# Designing an antibody Fv against ribonuclease VapC

The target is ribonuclease VapC from Chloroflexota.

Target sequence (residues cited without a prefix): MTTYMVDTHSLLWAFHKPGKLGKEARRAFEEAANGESRLLIPVMVLAELIFTIENKPVQADLEKILFAIQNSPNIDFVDFDYETALQLRNLTAIPEMHDRIIVAAAIEHEATLITFDKTIRESGLVDVVW

Starting Fv (heavy chain H: and light chain L:, each numbered sequentially): VH: QVQLQESGPGLVKPSQTLSLTCTVSAYSIFPVLLYNWIRQHPGKGLEWIGYIDYLGDTYYNPSLKSRVTISRDTSKNQFSLKLSSVTAADTAVYYCARQLVDEYFRSWGQGTTLTVSS VL: DIQMTQSPSSLSASVGDRVTITCRASQNINNKLAWYQQKPGKVPKPLIYSASSLQSGVPSRFSGSGSGTDFTLTISSLQPEDVATYFCHQYNSLPFTFGAGTKLELK

Predicted structure:
């Protein structure tokens, strides 16, 4: 059973502009909806999503998005804890802090990361799909 | 592996509203999923009726827009079609289908026949 | 609306024959075209998507080609189980539209 993890852009686009998702990213969401895989959302990603919707003129209804997440089977949240923070020391190929935290969570959970991010993809630290 | 199954009355009189329900084995208001109704008249091609997206927004074939309503009940893993003021021209096999945004109809129900007869 | 003109409307062929069915869109649909097979009393089954990509589990004797407005479904060597009606479908723009179908029969 494949475990997927999202970054903030992939989660936002899934709800706001799903046509911007790559084909393999859309398939990952479909697999999770079928119960064939898990979809993990780092809590930091949810916080960034909320902040982005509040501070940018996106045509997205936050309440509908939260309702959808809460009522979607096979979506789980993962926390950023002390042990994950210690792993950041080993991930210097990823210079941006939020990206490094997401990558650390993906490694910890053996997850394939749904992302367009070139730095993450080129790092080879986690499997990615787009 | 998703399974869809249509259900409905089979027979409807002219001028009435037909009502069909599609039960989905794992209905999700997951992003990127669209839930469609499609029909096929006897011995003819397929006609797309409309879909409902993950936000609950609906999009209809302009040829049917004035008579069609698609809705959902996520607690029952269902979405439904209502078509008002039916005539014999609405006699068809009705299918529900799940689609990823920007893709083809990958998952279909078995279809249910609806006959409009006096 | 984008009209999908499918030809021929019916054809007969022998086992082992190469079969070609065409579909023409009234305007550019890029590669957003699918082919479906429908056997009597059954639901349409996807065969080809994105004009030329084979759906998982579909025999390799089926292939698709074309882009823009002109598309072709080919069965390289007809088998008895391929007797069916075939439909093309554009998913480039709303409303989604289908060809009228091609009924394929054995001689």

Everything said here about structures and binding comes from computational prediction, not from measurement.

## 1. H:A26→Q and H:R98→P

With H:A26→Q and H:R98→P, predicted affinity falls far below that of the starting design, which remains the current lead. H:A26 in CDR-H1 only grazes target A33, whereas H:R98 in CDR-H3 forms a salt bridge with E30 and a hydrogen bond to N34. The mutant has no reliably modelled binding mode. Proline cannot replace those side-chain interactions and may distort the loop, although the two mutations cannot be judged separately.

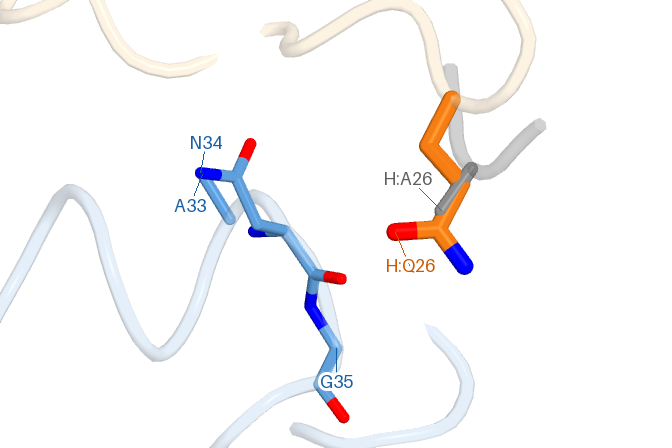
H:A26→Q near A33, N34 and G35, with the old side chain gray, the new one orange and target residues blue. Each close-up shows one of several predicted models, with close polar atoms joined by dashes; the text goes by what most predictions agree on, which may be fewer bonds.

## 2. H:Y104→G and L:Q55→E

Predicted affinity increases with H:Y104→G and L:Q55→E, and this mutant becomes the current lead. In CDR-L2, L:Q55 has no lasting target contact, but glutamate forms a salt bridge with R27. Position H:104 in CDR-H3 makes no persistent contact before or after.

Nearby, H:D102 gains a salt bridge with R26, H:R106 packs against E30 and L:Y49 against R27, while H:F30 and H:Y54 lose some packing. Better pairing of acids with the target's arginines is a plausible explanation, and glycine may help by letting the loop adjust.

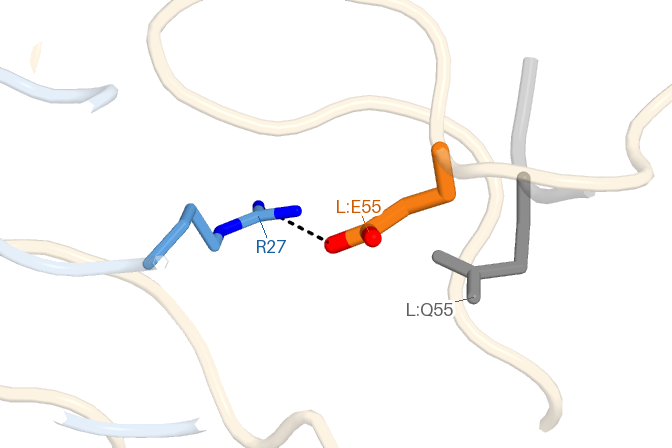
L:Q55→E with target R27.

## 3. H:V101→I and H:R106→Y

The CDR-H3 pair H:V101→I and H:R106→Y is predicted to destabilize the complex severely. In the current lead, H:V101 rests against P18 and hydrogen-bonds to R26 through its backbone. H:R106 forms a salt bridge with E30, despite lying near the like-charged R27. The mutant cannot be placed with confidence. Tyrosine removes the charge that pairs with E30, and isoleucine may crowd P18, so either could be responsible.

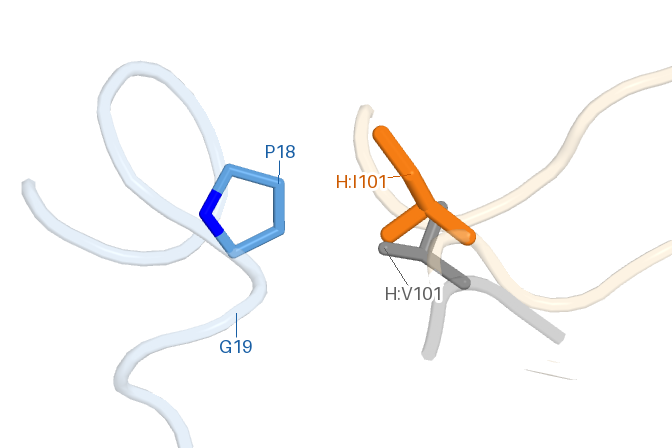
H:V101→I beside target P18 and G19.

## 4. H:L33→H and L:Y49→W

The calculation strongly disfavors H:L33→H with L:Y49→W. H:L33 in CDR-H1 lightly brushes E30 and A33, and the framework residue L:Y49 lies against K23 and R27. No dependable complex emerges for the mutant. The larger indole may fit poorly between those basic side chains, or histidine may be too polar for the leucine's place.

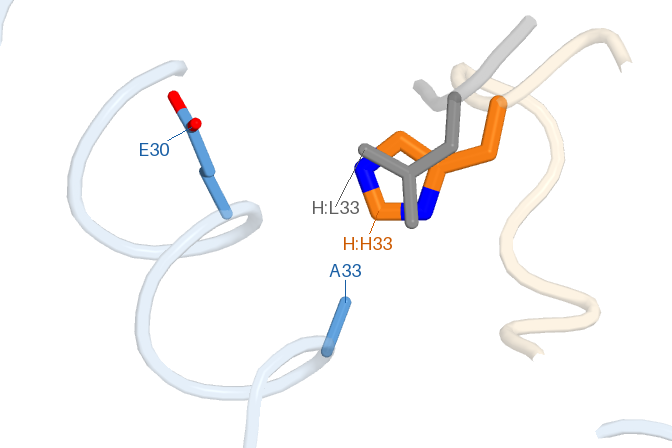
H:L33→H near target E30 and A33.

## 5. H:D102→N

On its own, H:D102→N lowers predicted affinity. This CDR-H3 aspartate forms a salt bridge with R26, whereas asparagine contacts G19 and hydrogen-bonds to its backbone. H:L100 also loses its packing against R27, although H:F30 and H:Y54 recover some of theirs. Because the two side chains are nearly equal in size, the comparison suggests that the negative charge is worth more here than a neutral hydrogen bond.

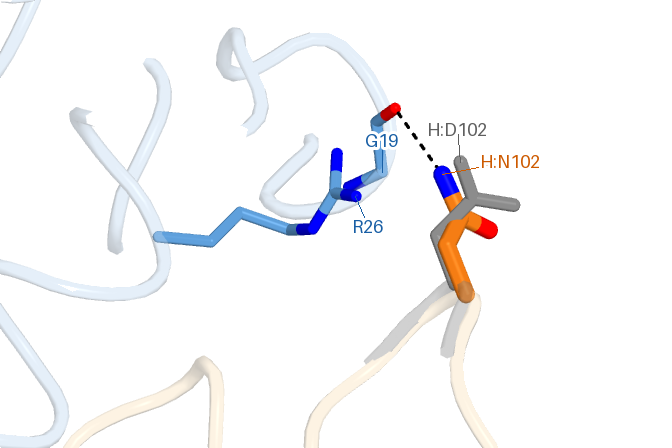
H:D102→N with target G19 and R26.

## 6. H:L100→I and L:S53→N

Predicted affinity is much lower with H:L100→I and L:S53→N. H:L100 in CDR-H3 lies across R26, R27 and E30, but isoleucine misses R27. In CDR-L2, the hydrogen bond from L:S53 to K23 gives way to a glancing contact. The H:D102 salt bridge also disappears, along with some packing by H:V32 and H:R106. Even conservative-looking mutations can apparently unsettle their neighbours.

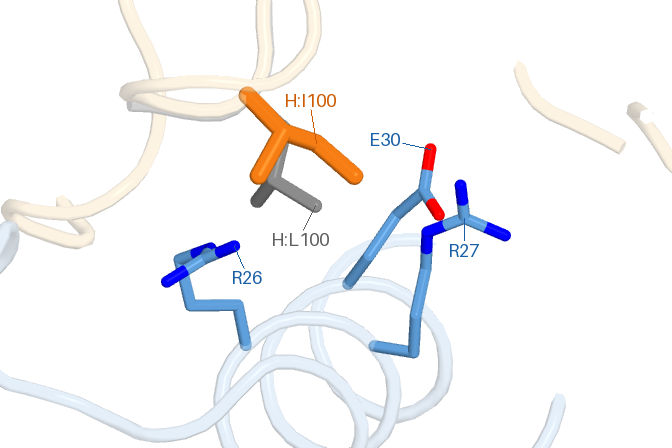
H:L100→I with target R26, R27 and E30.

## 7. H:L33→V and H:Y54→Q

Together, H:L33→V and H:Y54→Q are predicted to be highly deleterious. In the current lead, H:Y54 in CDR-H2 hydrogen-bonds to the backbone of F15, while H:L33 makes only marginal contact. The mutant's position on the target is uncertain. Loss of the tyrosine's reach, or an altered CDR-H1 shape around the β-branched valine, could explain the result.

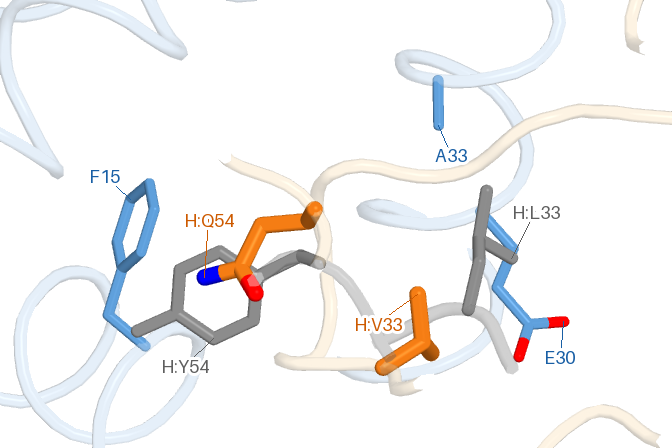
H:Y54→Q and H:L33→V with target F15, E30 and A33.

## 8. H:Y59→N and H:Q99→R

The combination of H:Y59→N and H:Q99→R is favored by the calculation and becomes the current lead. Neither position, in CDR-H2 and CDR-H3 respectively, contacts the target consistently before or after. Elsewhere, H:Y54 regains packing against F15. An indirect effect on loop shape is possible, but the contacts do not really explain the gain.

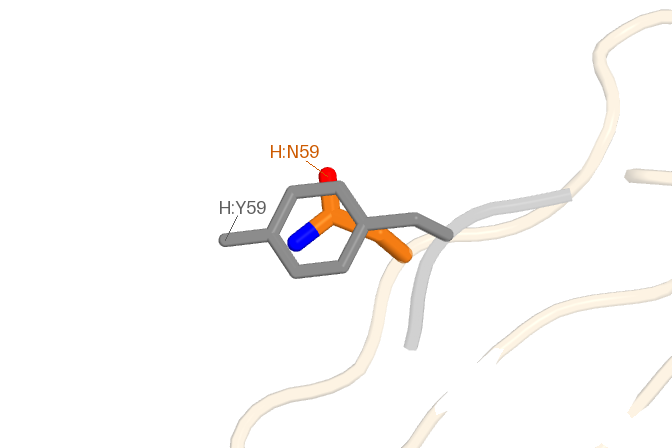
H:Y59→N, with no target residue near enough to draw.

## 9. H:E103→D and L:Y49→Q

Predicted affinity decreases with H:E103→D and L:Y49→Q. H:E103 in CDR-H3 forms salt bridges with R26 and R27, whereas the shorter aspartate reaches only R27. L:Y49 packs against and hydrogen-bonds to K23 and R27, but glutamine merely skims R27. A hydrogen bond from L:S53 to K23 appears without making up the difference. Side-chain reach probably matters here as well as charge.

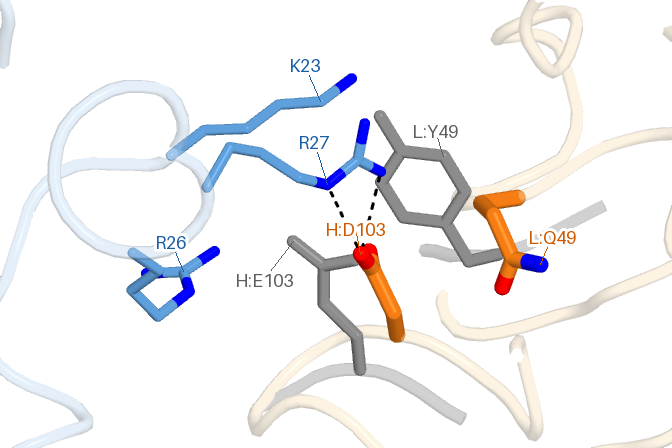
H:E103→D and L:Y49→Q with target K23, R26 and R27.

## 10. H:P31→Q and H:D102→N

Pairing H:P31→Q with H:D102→N is predicted to destabilize the complex. H:P31 in CDR-H1 sits against A14 and F15. Glutamine contacts F15 and P18 and makes a backbone-to-backbone hydrogen bond with A14, while H:V32 and H:L33 gain packing. H:N102 again trades the R26 salt bridge for a hydrogen bond to G19. Since that mutation is disfavored alone, the effect of H:Q31 remains unclear.

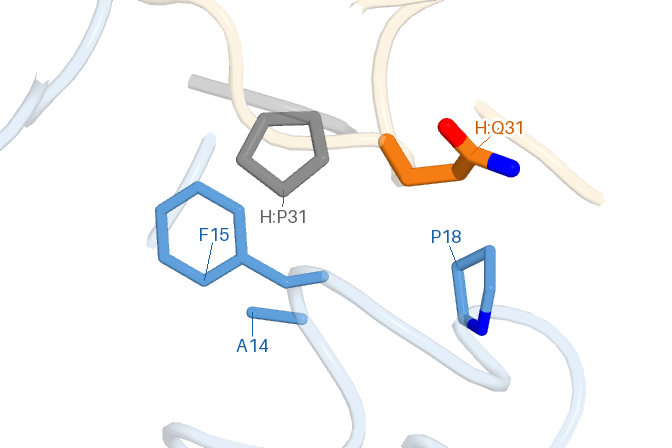
H:P31→Q beside target A14, F15 and P18.

## 11. H:Y54→W

H:Y54→W is predicted to be roughly neutral, so the current lead keeps tyrosine. Tryptophan retains packing against F15 and extends to K64, I65 and A68, but gives up the hydrogen bond to the F15 backbone. The broader surface and the lost polar bond appear to offset each other.

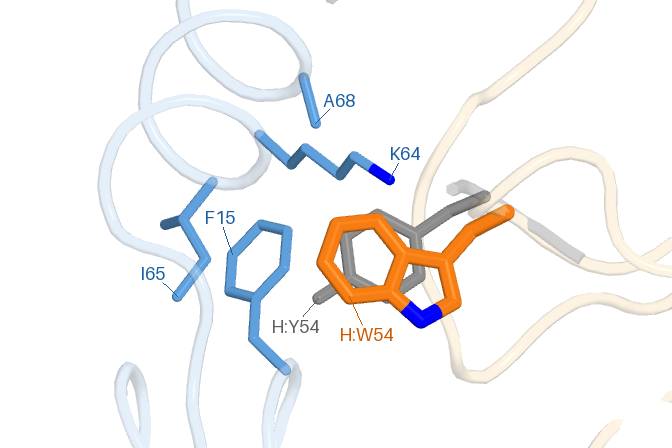
H:Y54→W with target F15, K64, I65 and A68.

## 12. H:F30→L and H:D102→N

The mutant carrying H:F30→L and H:D102→N has lower predicted affinity. H:F30 in CDR-H1 nestles among the hydrophobic F15, F29, L39 and I75, of which leucine keeps only I75. H:N102 once more bonds to G19 in place of the R26 salt bridge. Underfilling the hydrophobic site is probably costly, though the asparagine alone might account for the decrease.

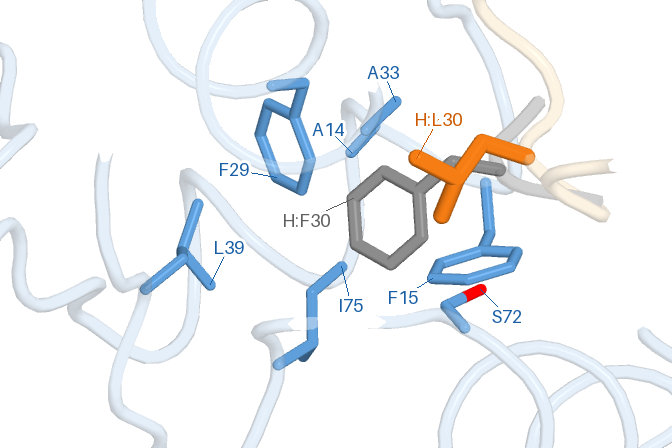
H:F30→L among target A14, F15, F29, A33, L39, S72 and I75.

## 13. H:Y54→M and H:E103→I

With H:Y54→M and H:E103→I, predicted affinity drops sharply. Methionine still touches F15 but lacks the hydrogen bond to its backbone. Isoleucine lies against K23 and R27, with no salt bridges to R26 or R27. Nonpolar contact seems a poor substitute for these polar interactions, even with a new hydrogen bond from L:S50 to K23.

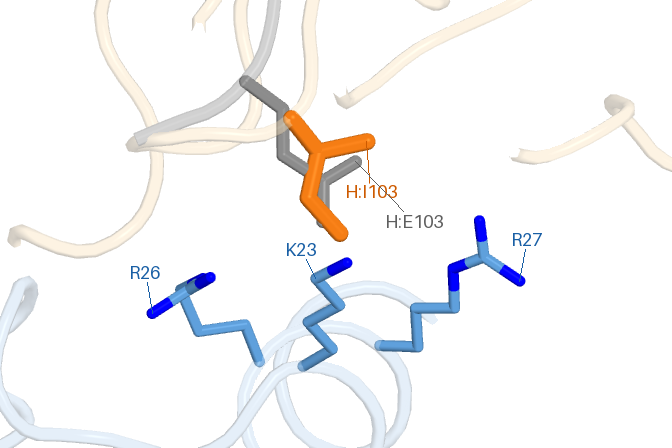
H:E103→I with target K23, R26 and R27.

## 14. H:R106→I and L:E55→Q

H:R106→I combined with the reversion L:E55→Q is heavily disfavored by the calculation. Isoleucine keeps packing against E30 but cannot form the salt bridge, and L:Q55 loses hold of R27. Any relief from removing a positive charge near R27 appears to be outweighed by the loss of these ion pairs.

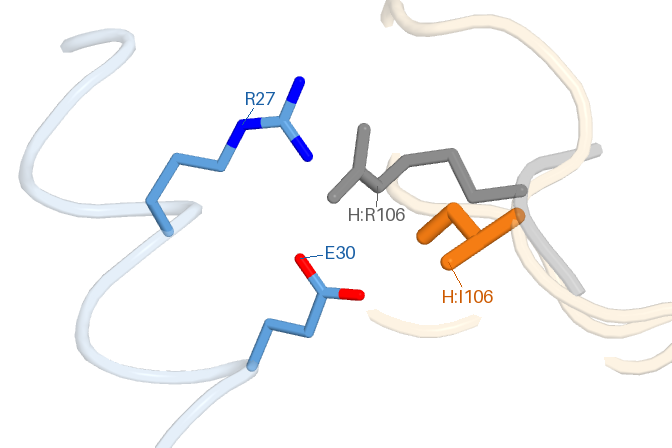
H:R106→I near target R27 and E30.

## 15. H:L100→E and H:R106→E

A large decrease in predicted affinity follows H:L100→E and H:R106→E. Both original residues contact R27 and E30, and the mutant yields no trustworthy bound arrangement. Acids might seem suited to the nearby arginines, but these would also sit beside E30. Repulsion there, together with lost leucine packing, is a likely cause.

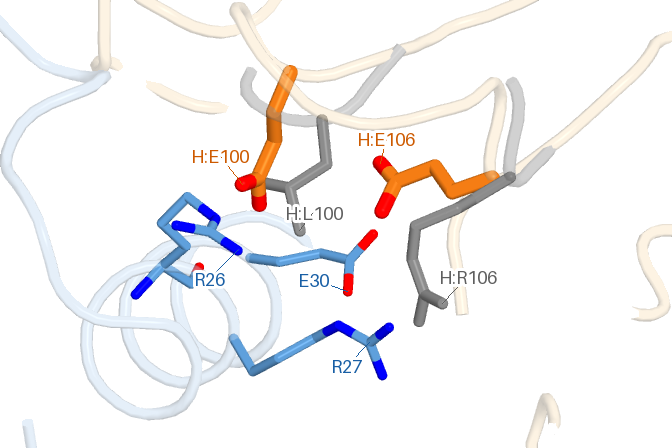
H:L100→E and H:R106→E laid onto the current lead's pose, with target R26, R27 and E30.

## 16. H:D57→S and H:R98→D

H:D57→S with H:R98→D is predicted to be strongly deleterious. H:D57 in CDR-H2 has no stable target contact, while H:R98 engages E30 and N34. How the mutant would sit is unresolved. Charge reversal next to E30 is the more obvious suspect, consistent with mutant 1, although neither mutant changes H:R98 alone.

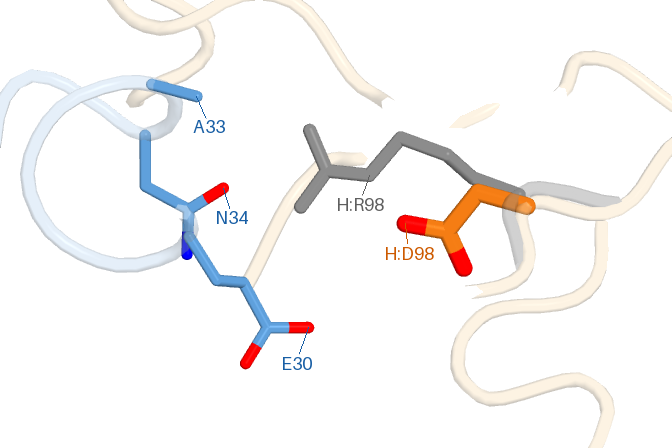
H:R98→D laid onto the current lead's pose, with target E30, A33 and N34.

## 17. H:S28→G

H:S28→G is predicted to stabilize the complex and is carried forward. In CDR-H1, serine packs against A33, which glycine hardly reaches. Around it, H:A26 gains contact with N34 and H:I29 shifts from F67 to I69 and S72, while H:P31 loses A14 and H:Y54 loses its packing against F15. The benefit is probably indirect, with glycine's backbone freedom letting the loop settle differently.

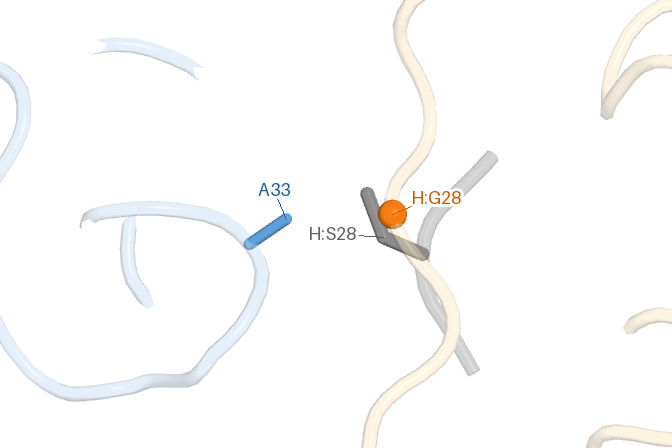
H:S28→G beside target A33.

## The resulting design

Mutant 17 is the best design overall, with far higher predicted affinity than the start. It carries H:S28→G, H:Y59→N, H:Q99→R, H:Y104→G and L:Q55→E.

Final sequence: VH: QVQLQESGPGLVKPSQTLSLTCTVSAYGIFPVLLYNWIRQHPGKGLEWIGYIDYLGDTNYNPSLKSRVTISRDTSKNQFSLKLSSVTAADTAVYYCARRLVDEGFRSWGQGTTLTVSS VL: DIQMTQSPSSLSASVGDRVTITCRASQNINNKLAWYQQKPGKVPKPLIYSASSLESGVPSRFSGSGSGTDFTLTISSLQPEDVATYFCHQYNSLPFTFGAGTKLELK

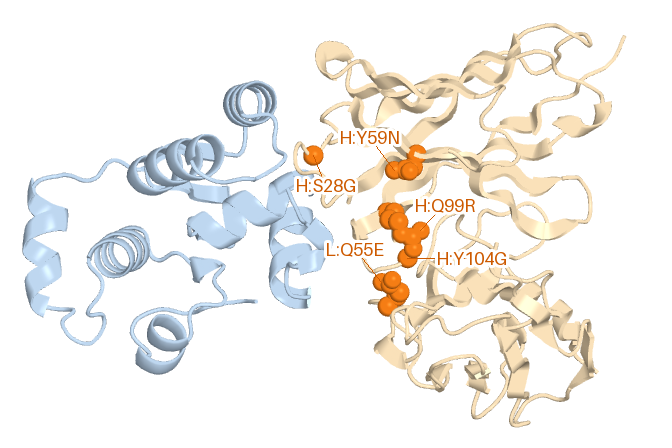
The whole final complex, with the target pale blue, the binder pale orange and side chains that differ from the start as orange spheres.

## What this target wants from a binder

The predictions favor hydrophobic CDR-H1 residues against the target's nonpolar surface. Aromatic H:F30 sits among L11, A14, F15, F29, L39 and I75, flanked by H:I29, H:P31 and H:V32. Glycine is favored over serine at H:28, and either tyrosine or tryptophan suits H:54.

At the basic patch of K23, R26 and R27, the favored design presents the acids H:D102, H:E103 and L:E55, supported by hydrogen bonds from L:Y49 and the H:V101 backbone. Toward E30 and N34 it presents the arginines H:R106 and H:R98, with nonpolar H:L100 lying between the opposite charges.

The predictions argue against neutralizing those acids, shortening H:E103, replacing the arginines or placing negative charge beside E30. Mutants that shrink H:F30 or replace H:L33, H:L100 or L:Y49 also fare poorly. Apart from H:D102→N, these warnings come from paired mutations, so each residue's share remains an inference.